Side-chain swaps in a nanobody designed against thioredoxin

Our target was thioredoxin from Micrococcaceae, with this sequence: MATIEVTEATFPETIETNDIVFVDFWAEWCGPCKQFAPVYDAVSQKHDDITFAKVDTEAEQSLAAAAGITSIPTLMAFREKVLVFSQPGAMNATQFGELVDAVKGLDMKEVHEQVAQQQAAAQAGTPAEAPAADAPVQDEQKTN

We started from this nanobody, numbered straight along the chain rather than by an antibody scheme: EVQLVESGGGLVQAGGSLRLSCVASGITLSTLGAAWYRQPPGNERDWVATIARTGTYYADSVKGRFTVSRDNAKNTLYLQMNSLEPEDTATYYCWDWDYIIWGQGTLVTVSS

Here is the predicted structure of the unmutated complex.
């Protein structure tokens, strides 16, 4: 499946209507982004069941700001409307393929339970930010 | 239960003003980003305005007329709409980035 361009206007529908969505935040001036682009495209060709979105952060500055993007490239993954992965930096085809497999293998019942627990903790005033996603995400590299 | 509830819509004459509110319950509104969208009758949902940590952003069609803001103490997102035009007629929704949820919407009708 080819990658798709996503804008501020289309972003919520993209997340709502697709089971698994990857999002590559990039810009034309960004060398590492351009090195990652062929990796992203190649892996997308292997997964017809997954949406591979790209967001041009120069054209979509409001979307990038809302997503908390502070460095590019940043790769996000959503599954069943839950942000399950967010990490700055490029990765090679092997790493990205393994990430795709990991996202497809998530126990989404457990993920939704963790989200519900996090929401309940936030209501009670207990910080629960750390258990936001079950996928391989670096704890300190949340996008702002 | 987590939800966003919009209010403040209604019927207004062209050139008038309205202030929409979006109250979050069950969560704290995202410090990353929250946004207003609108869906005109019979049309697709359009983006209106976004408030993020780094500032506020507006669609060209509303820039200079609409202001998005938030009051963290009240856990509320606002949209001040001035100089309203019939083309602003739509159901307005708020949206939160952290929880990927919509509000139920509030209808704004601008008569000529």
């Amino acid at each position: 499946m080819a990658t798709i361009e996503v804008t501020e206007a289309t972003f919520p529908e993209t997340i709502e209507t697709n089971d698994i969505v990857f999002v590559d935040f990039w810009a034309e001036w960004c060398g590492p982004c351009k090195q990652f682009a062929p990796v992203y495209d190649a892996v997308s060709q292997k997964h017809d069941d997954i949406t591979f979105a790209k967001v041009d952060t120069e054209a979509e500055q409001s979307l990038a700001a809302a997503a908390g993007i502070t460095s590019i490239p940043t790769l996000m993954a959503f599954r069943e409307k839950v942000l399950v992965f967010s990490q700055p930096g490029a990765m090679n085809a092997t790493q990205f393929g393994e990430l795709v497999d990991a996202v497809k293998g998530l126990d989404m019942k457990e993920v939704h339970e963790q989200v519900a627990q996090q929401q309940a903790a936030a209501q009670a005033g207990t910080p629960a930010e750390a258990p936001a996603a079950d996928a391989p995400v670096q704890d300190e590299q949340k996008t702002n | 239960e987590v939800q966003l509830v919009e209010s403040g819509g209604g019927l207004v004459q062209a050139g008038g003003s309205l202030r929409l509110s979006c109250v979050a319950s069950g969560i704290t509104l995202s410090t990353l980003g929250a946004a207003w969208y609108r869906q005109p009758p019979g049309n697709e949902r359009d983006w209106v305005a976004t408030i993020a940590r780094t500032g506020t952003y507006y669609a060209d069609s509303v820039k200079g007329r609409f202001t998005v803001s938030r009051d963290n103490a009240k856990n509320t997102l606002y949209l001040q709409m001035n100089s309203l035009e019939p083309e602003d007629t739509a159901t307005y929704y708020c949206w939160d980035w952290d929880y990927i949820i919509w509000g139920q919407g509030t209808l704004v009708t601008v008569s000529s």

Every structure and binding outcome you will meet here was computed, and none was measured.

1. The first mutant carried I100->A, in the binder's CDR3, and its affinity for the target was estimated to be lower than that of the parent, our best design so far. The isoleucine had rested against K81, in a loop of the target, and the alanine still reached that lysine. The binder shifted, however, and its Y99 picked up the target's V115. Presumably a lone methyl group offered too little nonpolar surface here, and the new contact did not compensate. We kept the starting design.

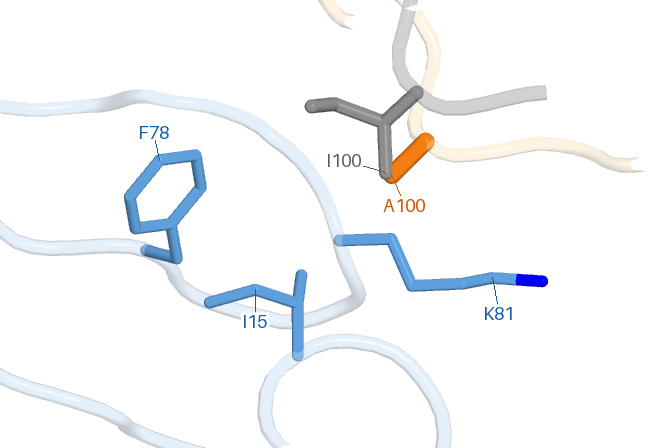
I100->A near the target's I15, F78 and K81, with the old side chain in gray, the new one in orange and target residues in blue. Dashes in these pictures mark polar contacts in a single prediction; the description keeps to bonds found in a majority of the models.

2. When we put A34->V/Y99->T/I100->L into the binder, predicted affinity rose. Position 34, in CDR1, made no lasting contact with either side chain. In CDR3, Y99 had lain against the target's Q119, which threonine only grazed. The gain in contact came at 100, where leucine kept the target's K81 and added F78, on a strand, as the binder settled into a different position. Leucine branches farther from the backbone than isoleucine, which may have helped it reach that ring, but we could not credit any one swap. All three went forward in the new parent.

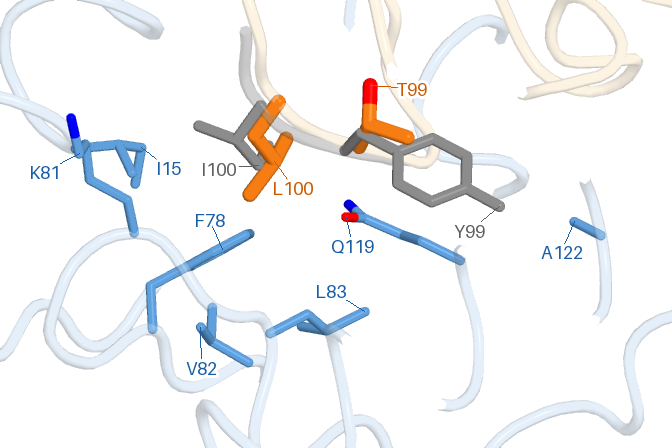
I100->L and Y99->T, with target residues including F78, K81 and Q119.

3. Given G26->F/W97->M, the model expected weaker binding. In CDR1, the glycine had only brushed the target's Q119 and Q123, and phenylalanine made proper contact with Q123. In CDR3, W97 had covered a nonpolar patch on the target made of F11, L63, A66 and A67. Methionine held on to the rest but lost L63. A thin, flexible chain plausibly covered that patch less well than a broad ring, although the swap at 26 may have contributed. The parent stayed.

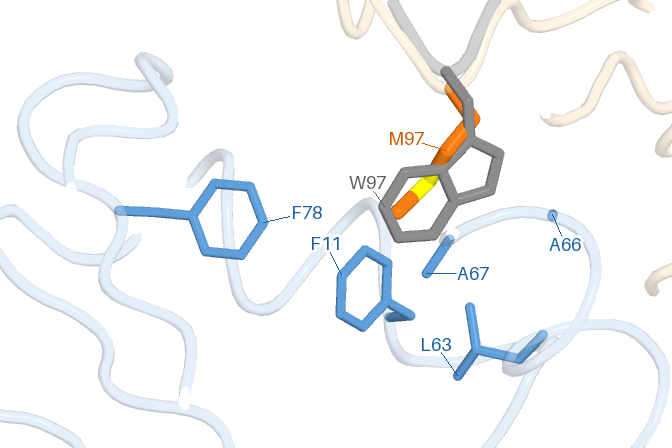
W97->M beside the target's F11, L63, A66, A67 and F78.

4. The Y57->N/W97->V mutant's affinity was estimated to be far below the parent's. The model could no longer place the binder reliably, so there were no new contacts to read. In the parent, Y57 of CDR2 lay along a target helix, over Q61, S62 and A65, while W97 covered the nonpolar patch. Trading both rings for short side chains probably removed too much contact surface, and we carried neither swap forward.

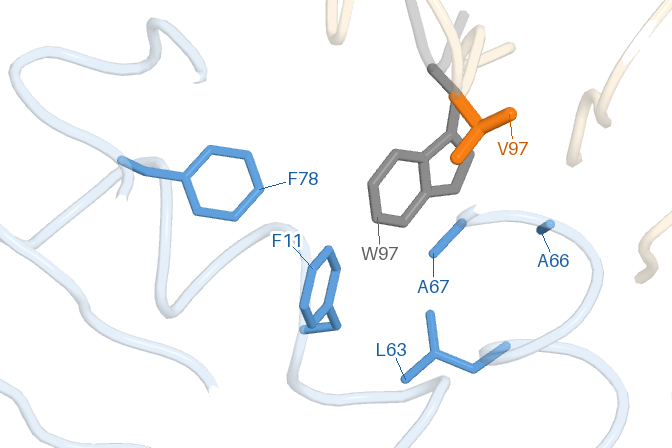
W97->V with the target's F11, L63, A66, A67 and F78.

5. With G33->N/Y57->H/W97->K in the binder, predicted affinity fell sharply. Again there was no trustworthy arrangement of the complex. G33, in CDR1, had sat just within reach of the target's A66, and asparagine added bulk there. Histidine offered the target's Q61, S62 and A65 a smaller, more polar ring, and lysine brought a charge to where tryptophan had met F11 and L63. Burying that charge would be costly, but any of these swaps could have mattered. We stayed with the parent.

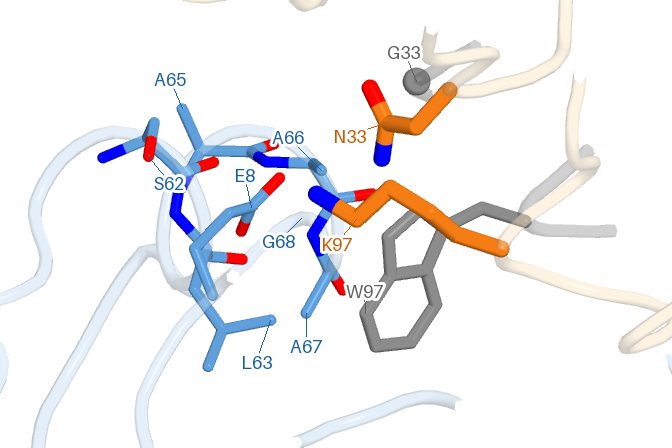
W97->K and G33->N laid onto the parent's pose, with target residues including E8, L63, A66 and A67.

6. For T54->W/W95->F, the model expected greatly diminished binding. T54, in CDR2, had only skimmed the target's A65, and the much larger tryptophan found no lasting partner. W95, in CDR3, had pressed against F11 and P12 on a target helix, and phenylalanine kept neither contact. Aromatic faces sit well against proline, so losing that pairing was a likely cost, though we never tested it separately. Both swaps were dropped.

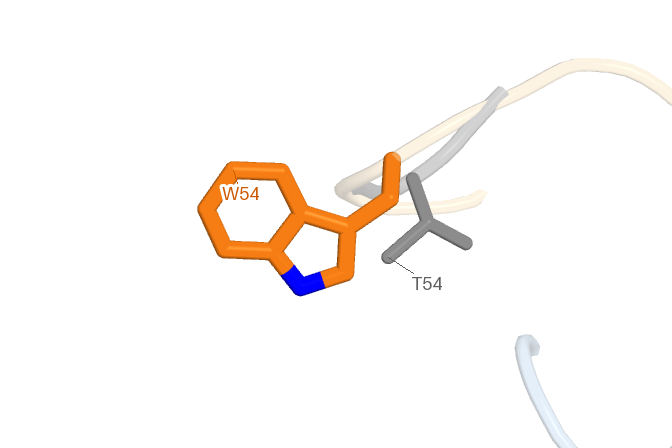
T54->W, with the parent laid onto the mutant's pose and no target residue near enough to draw.

7. The affinity of the L32->Y mutant was estimated to be close to the parent's. This CDR1 leucine had lightly touched the target's A65, A66 and G68, and tyrosine touched A66 and A67 just as lightly. Next door, the binder's G33 gained a backbone-to-backbone hydrogen bond with the target's A66. Notice that a new hydrogen bond brought no clear predicted benefit. Position 32 seemed to lie at the rim, with room for a larger side chain, and we kept the parent.

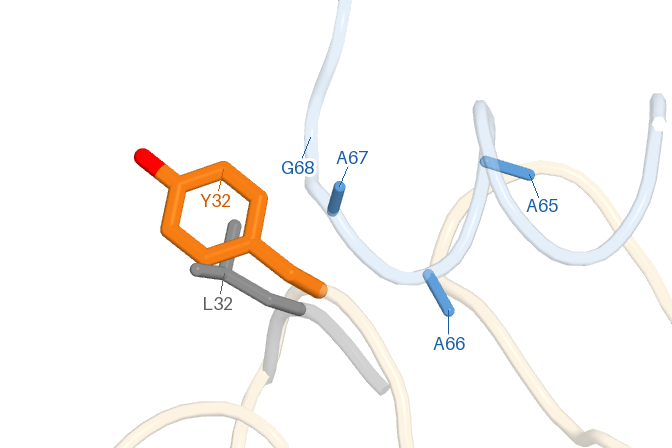
L32->Y alongside the target's A65, A66, A67 and G68.

8. When we introduced G33->K/R53->K/T99->L, modelled affinity dropped. Lysine at 33 made fuller contact with the target's A66 than glycine had. Position 53, in CDR2, had no stable contact before or after, and leucine at 99 lost the threonine's faint touch on the target's Q119. These contacts did not really explain the drop. Giving up glycine's backbone freedom was one possibility. The parent was unchanged.

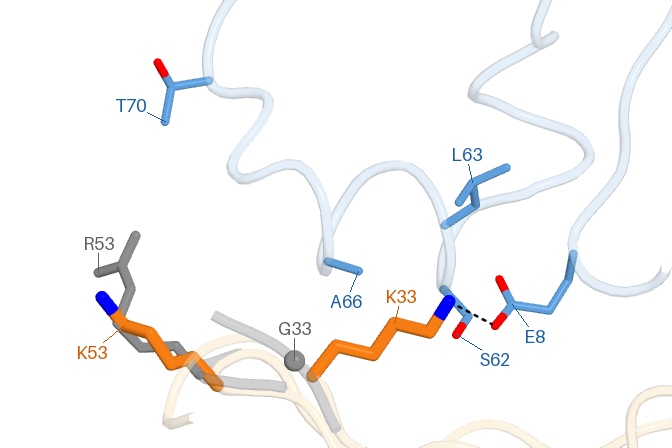
G33->K and R53->K, with the target's E8, S62, L63, A66 and T70.

9. Given G33->L/R53->S, the model expected much weaker binding. It could not settle on how the two proteins met. The binder's R53 had made no regular contact with the target, so suspicion fell on the leucine, which may have crowded the spot where glycine approached the target's A66. The arginine could still have mattered indirectly, by shaping its loop. We kept neither swap.

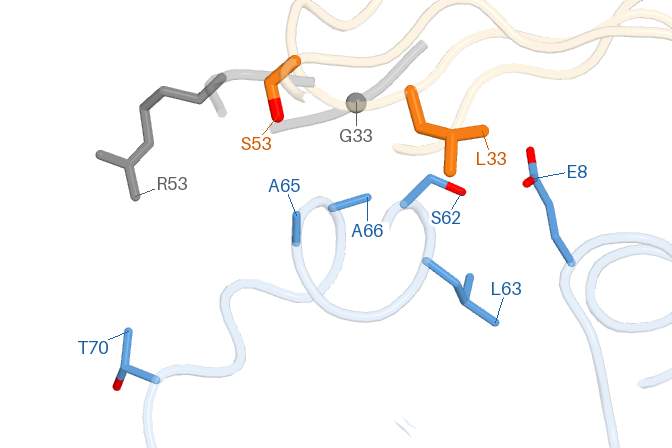
G33->L and R53->S, with target residues including S62, L63, A65 and A66.

10. The G33->I/T54->Y mutant was estimated to have far lower affinity than the parent. Its placement on the target was also unreliable. Both swaps added bulk where small binder residues had just met a target helix, G33 at A66 and T54 at A65. Every replacement of G33 had now come with weaker predicted binding, which suggested that glycine suited the spot, but each had been accompanied by other swaps. The parent stood.

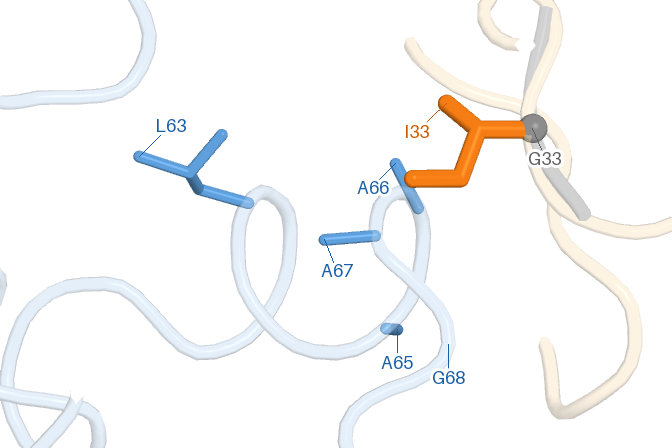
G33->I laid onto the parent's pose, near the target's L63 and A65 through G68.

11. Once L32->G/T50->R/Y57->E went into the binder, predicted affinity fell steeply. No dependable complex emerged. T50, in CDR2, had donated a hydrogen bond to the target's E8. You might expect arginine to pair well with a glutamate, but it may have been too long for a space that threonine fitted. Meanwhile, glutamate at 57 removed the ring lying over the target's Q61, S62 and A65, and glycine at 32 gave up the leucine's light contacts. We could not separate these effects, and we kept the parent.

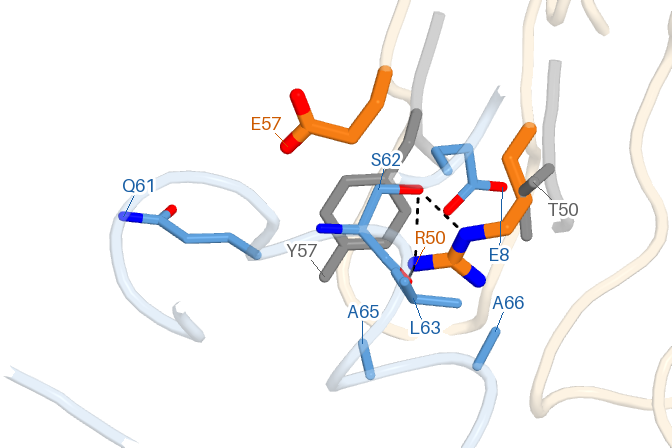
T50->R and Y57->E, with target residues including E8, Q61, S62 and A65.

12. With I27->L/T50->V/T54->D, the model expected diminished binding. Position 27, in CDR1, remained without a steady partner, and aspartate at 54 brushed the target's A65 as threonine had. Valine has roughly threonine's shape but no hydroxyl, so position 50 lost its hydrogen bond to the target's E8 and leaned on S62 and A66 instead. In the binder's framework, Y37 gained a hydrogen bond to E8, while W47 lost the target's A9. The missing hydroxyl was a reasonable suspect, though not an isolated one, and the mutant was set aside.

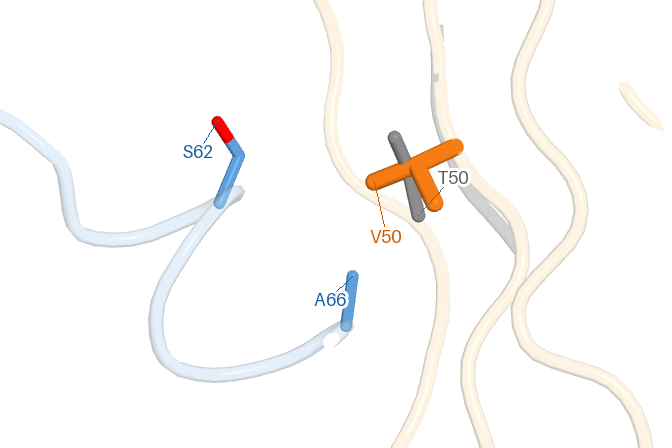
T50->V near the target's S62 and A66, with the parent laid onto the mutant's pose.

13. For A52->D/L100->F, estimated affinity was far lower than the parent's. The model gave no convincing placement. A52, in CDR2, had sat against the target's A65, and aspartate would put a charge beside that methyl group. L100 had fitted against the target's F78 and K81, where a rigid ring might have been too bulky. Either could have been responsible, and neither went forward.

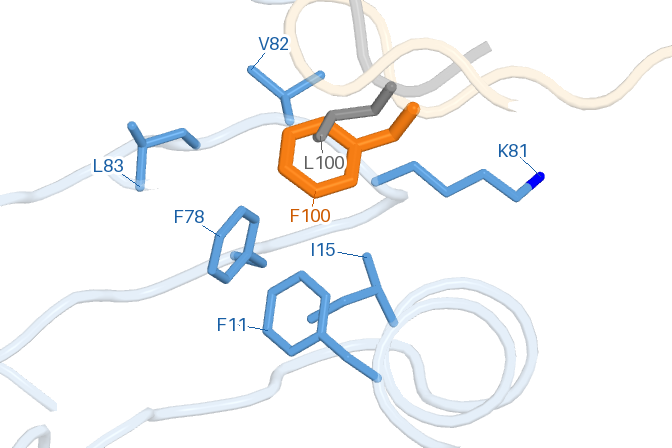
L100->F among target residues including I15, F78, K81 and L83.

14. When we put in W97->V alone, predicted affinity fell a long way. As in mutant 4, the binder had no reliable position on the target, but here we could attribute that to a single swap. Valine is nonpolar, yet it was probably too short to span the target's F11, L63, A66 and A67. The longer methionine in mutant 3 had kept most of those contacts, so reach seemed to matter. We retained the tryptophan.

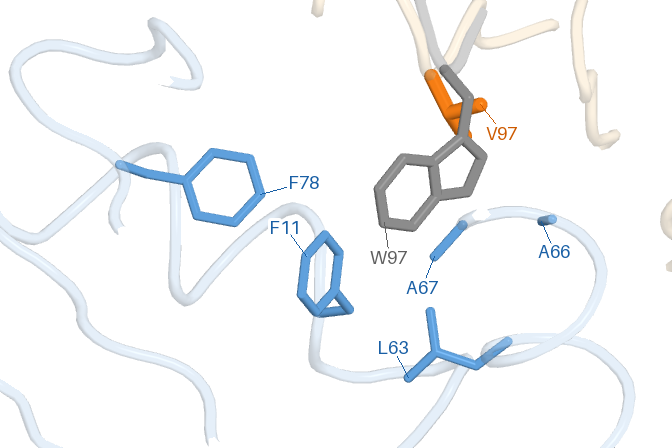
W97->V laid onto the parent's pose, with the target's F11, L63, A66, A67 and F78.

15. Given A35->Q/L100->I, the model expected weaker binding. In CDR1, alanine had scarcely reached the target's E8, and glutamine formed a hydrogen bond to it. At 100, the return to isoleucine kept the target's K81 but lost F78, reversing what we saw in mutant 2. That supported leucine as the better shape, although the glutamine may have carried its own cost by crowding the binder's other partners for E8. The parent remained.

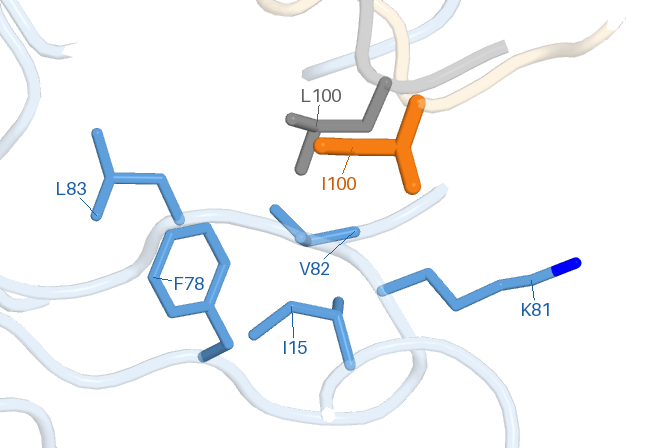
L100->I beside target residues including F78, K81 and L83.

16. The W97->Y mutant's affinity was estimated to be higher than the parent's. Tyrosine kept the target's F11, L63 and A66, gave up A67, and added a hydrogen bond to E8. The binder's W95 also lost its contact with the target's F11. The likely explanation was that tyrosine did two jobs, its ring covering most of the nonpolar patch while its hydroxyl reached the glutamate. Methionine, valine and lysine had offered no such combination. This single swap gave us a new parent.

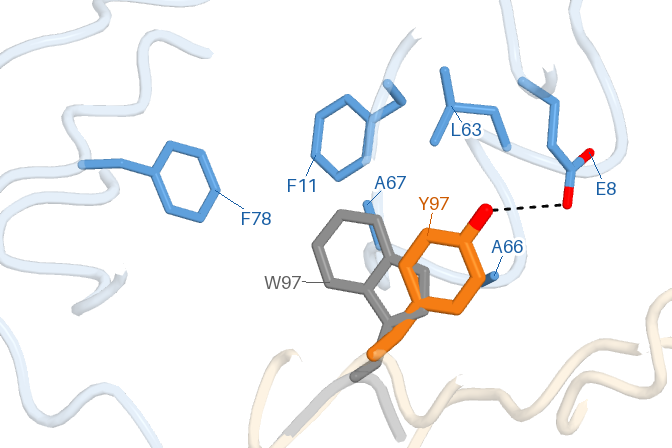
W97->Y with the target's E8, F11, L63, A66, A67 and F78.

17. When we added L32->I/T99->Y, predicted affinity rose. Leucine at 32 had been grazing the target's A66, A67 and G68, and isoleucine made no consistent contact. Threonine at 99 had by now lost touch with the target, and restoring tyrosine recovered the contact with Q119. The binder's Y97 also came to rest against the target's E8, in addition to hydrogen bonding with it. The longer reach at 99 was a plausible source of the gain, though the swaps were not separated. We kept both.

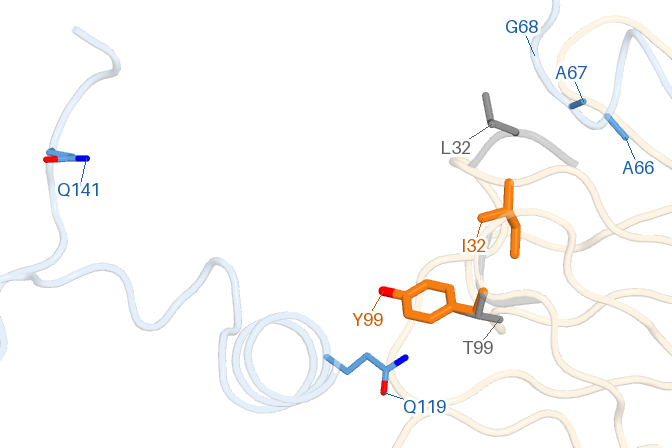
L32->I and T99->Y, with target residues including A66, A67, G68 and Q119.

Mutant 17 was the best design overall, with a confidently modelled interface and predicted binding far better than at the start. Its net swaps were L32->I/A34->V/W97->Y/I100->L, giving this sequence: EVQLVESGGGLVQAGGSLRLSCVASGITLSTIGVAWYRQPPGNERDWVATIARTGTYYADSVKGRFTVSRDNAKNTLYLQMNSLEPEDTATYYCWDYDYLIWGQGTLVTVSS

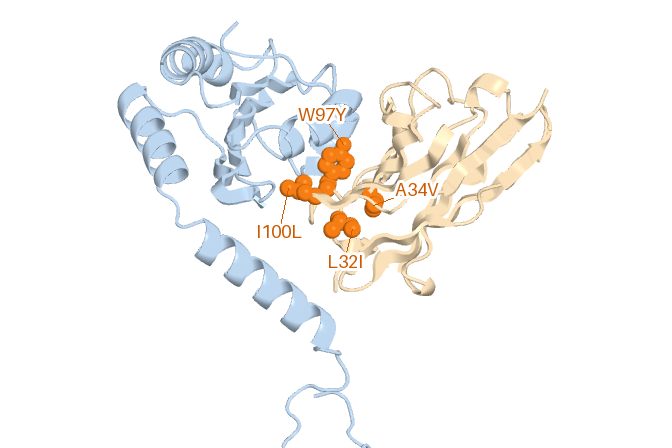
The whole final complex, with the target in pale blue, the binder in pale orange and side chains that differ from the start as orange spheres.

So what does this target want from a binder? The predictions favored surrounding the target's E8 with neutral hydrogen-bond donors. The binder's W47, T50 and Y97 all bonded to it, and Y37 bonded to its backbone. The clearest evidence was at binder position 97, which favored an aromatic ring broad enough to cover the target's F11, L63 and A66, ideally with a hydroxyl for E8.

Around that center, the favored design placed W95 and W102 against the target's P12, with W102 also hydrogen bonding to E16. It laid Y57 over the target's Q61, S62 and A65, with the small A52 against A65. At the edge, it used L100 to reach the target's F78 and Y99 to reach Q119. The framework residues Y37, W47 and W102 were never varied, so their importance was inferred from contacts alone.

The predictions argued against a short side chain at binder position 97 and against alanine at 100. Less firmly, because these swaps came in groups, they disfavored bulk at 33 and 54, charge at 50, 52 or 97, and giving up T50's hydroxyl, Y57 or W95. An extra contact was not enough by itself, and the design they favored most kept its nonpolar coverage while supplying partners for the target's E8.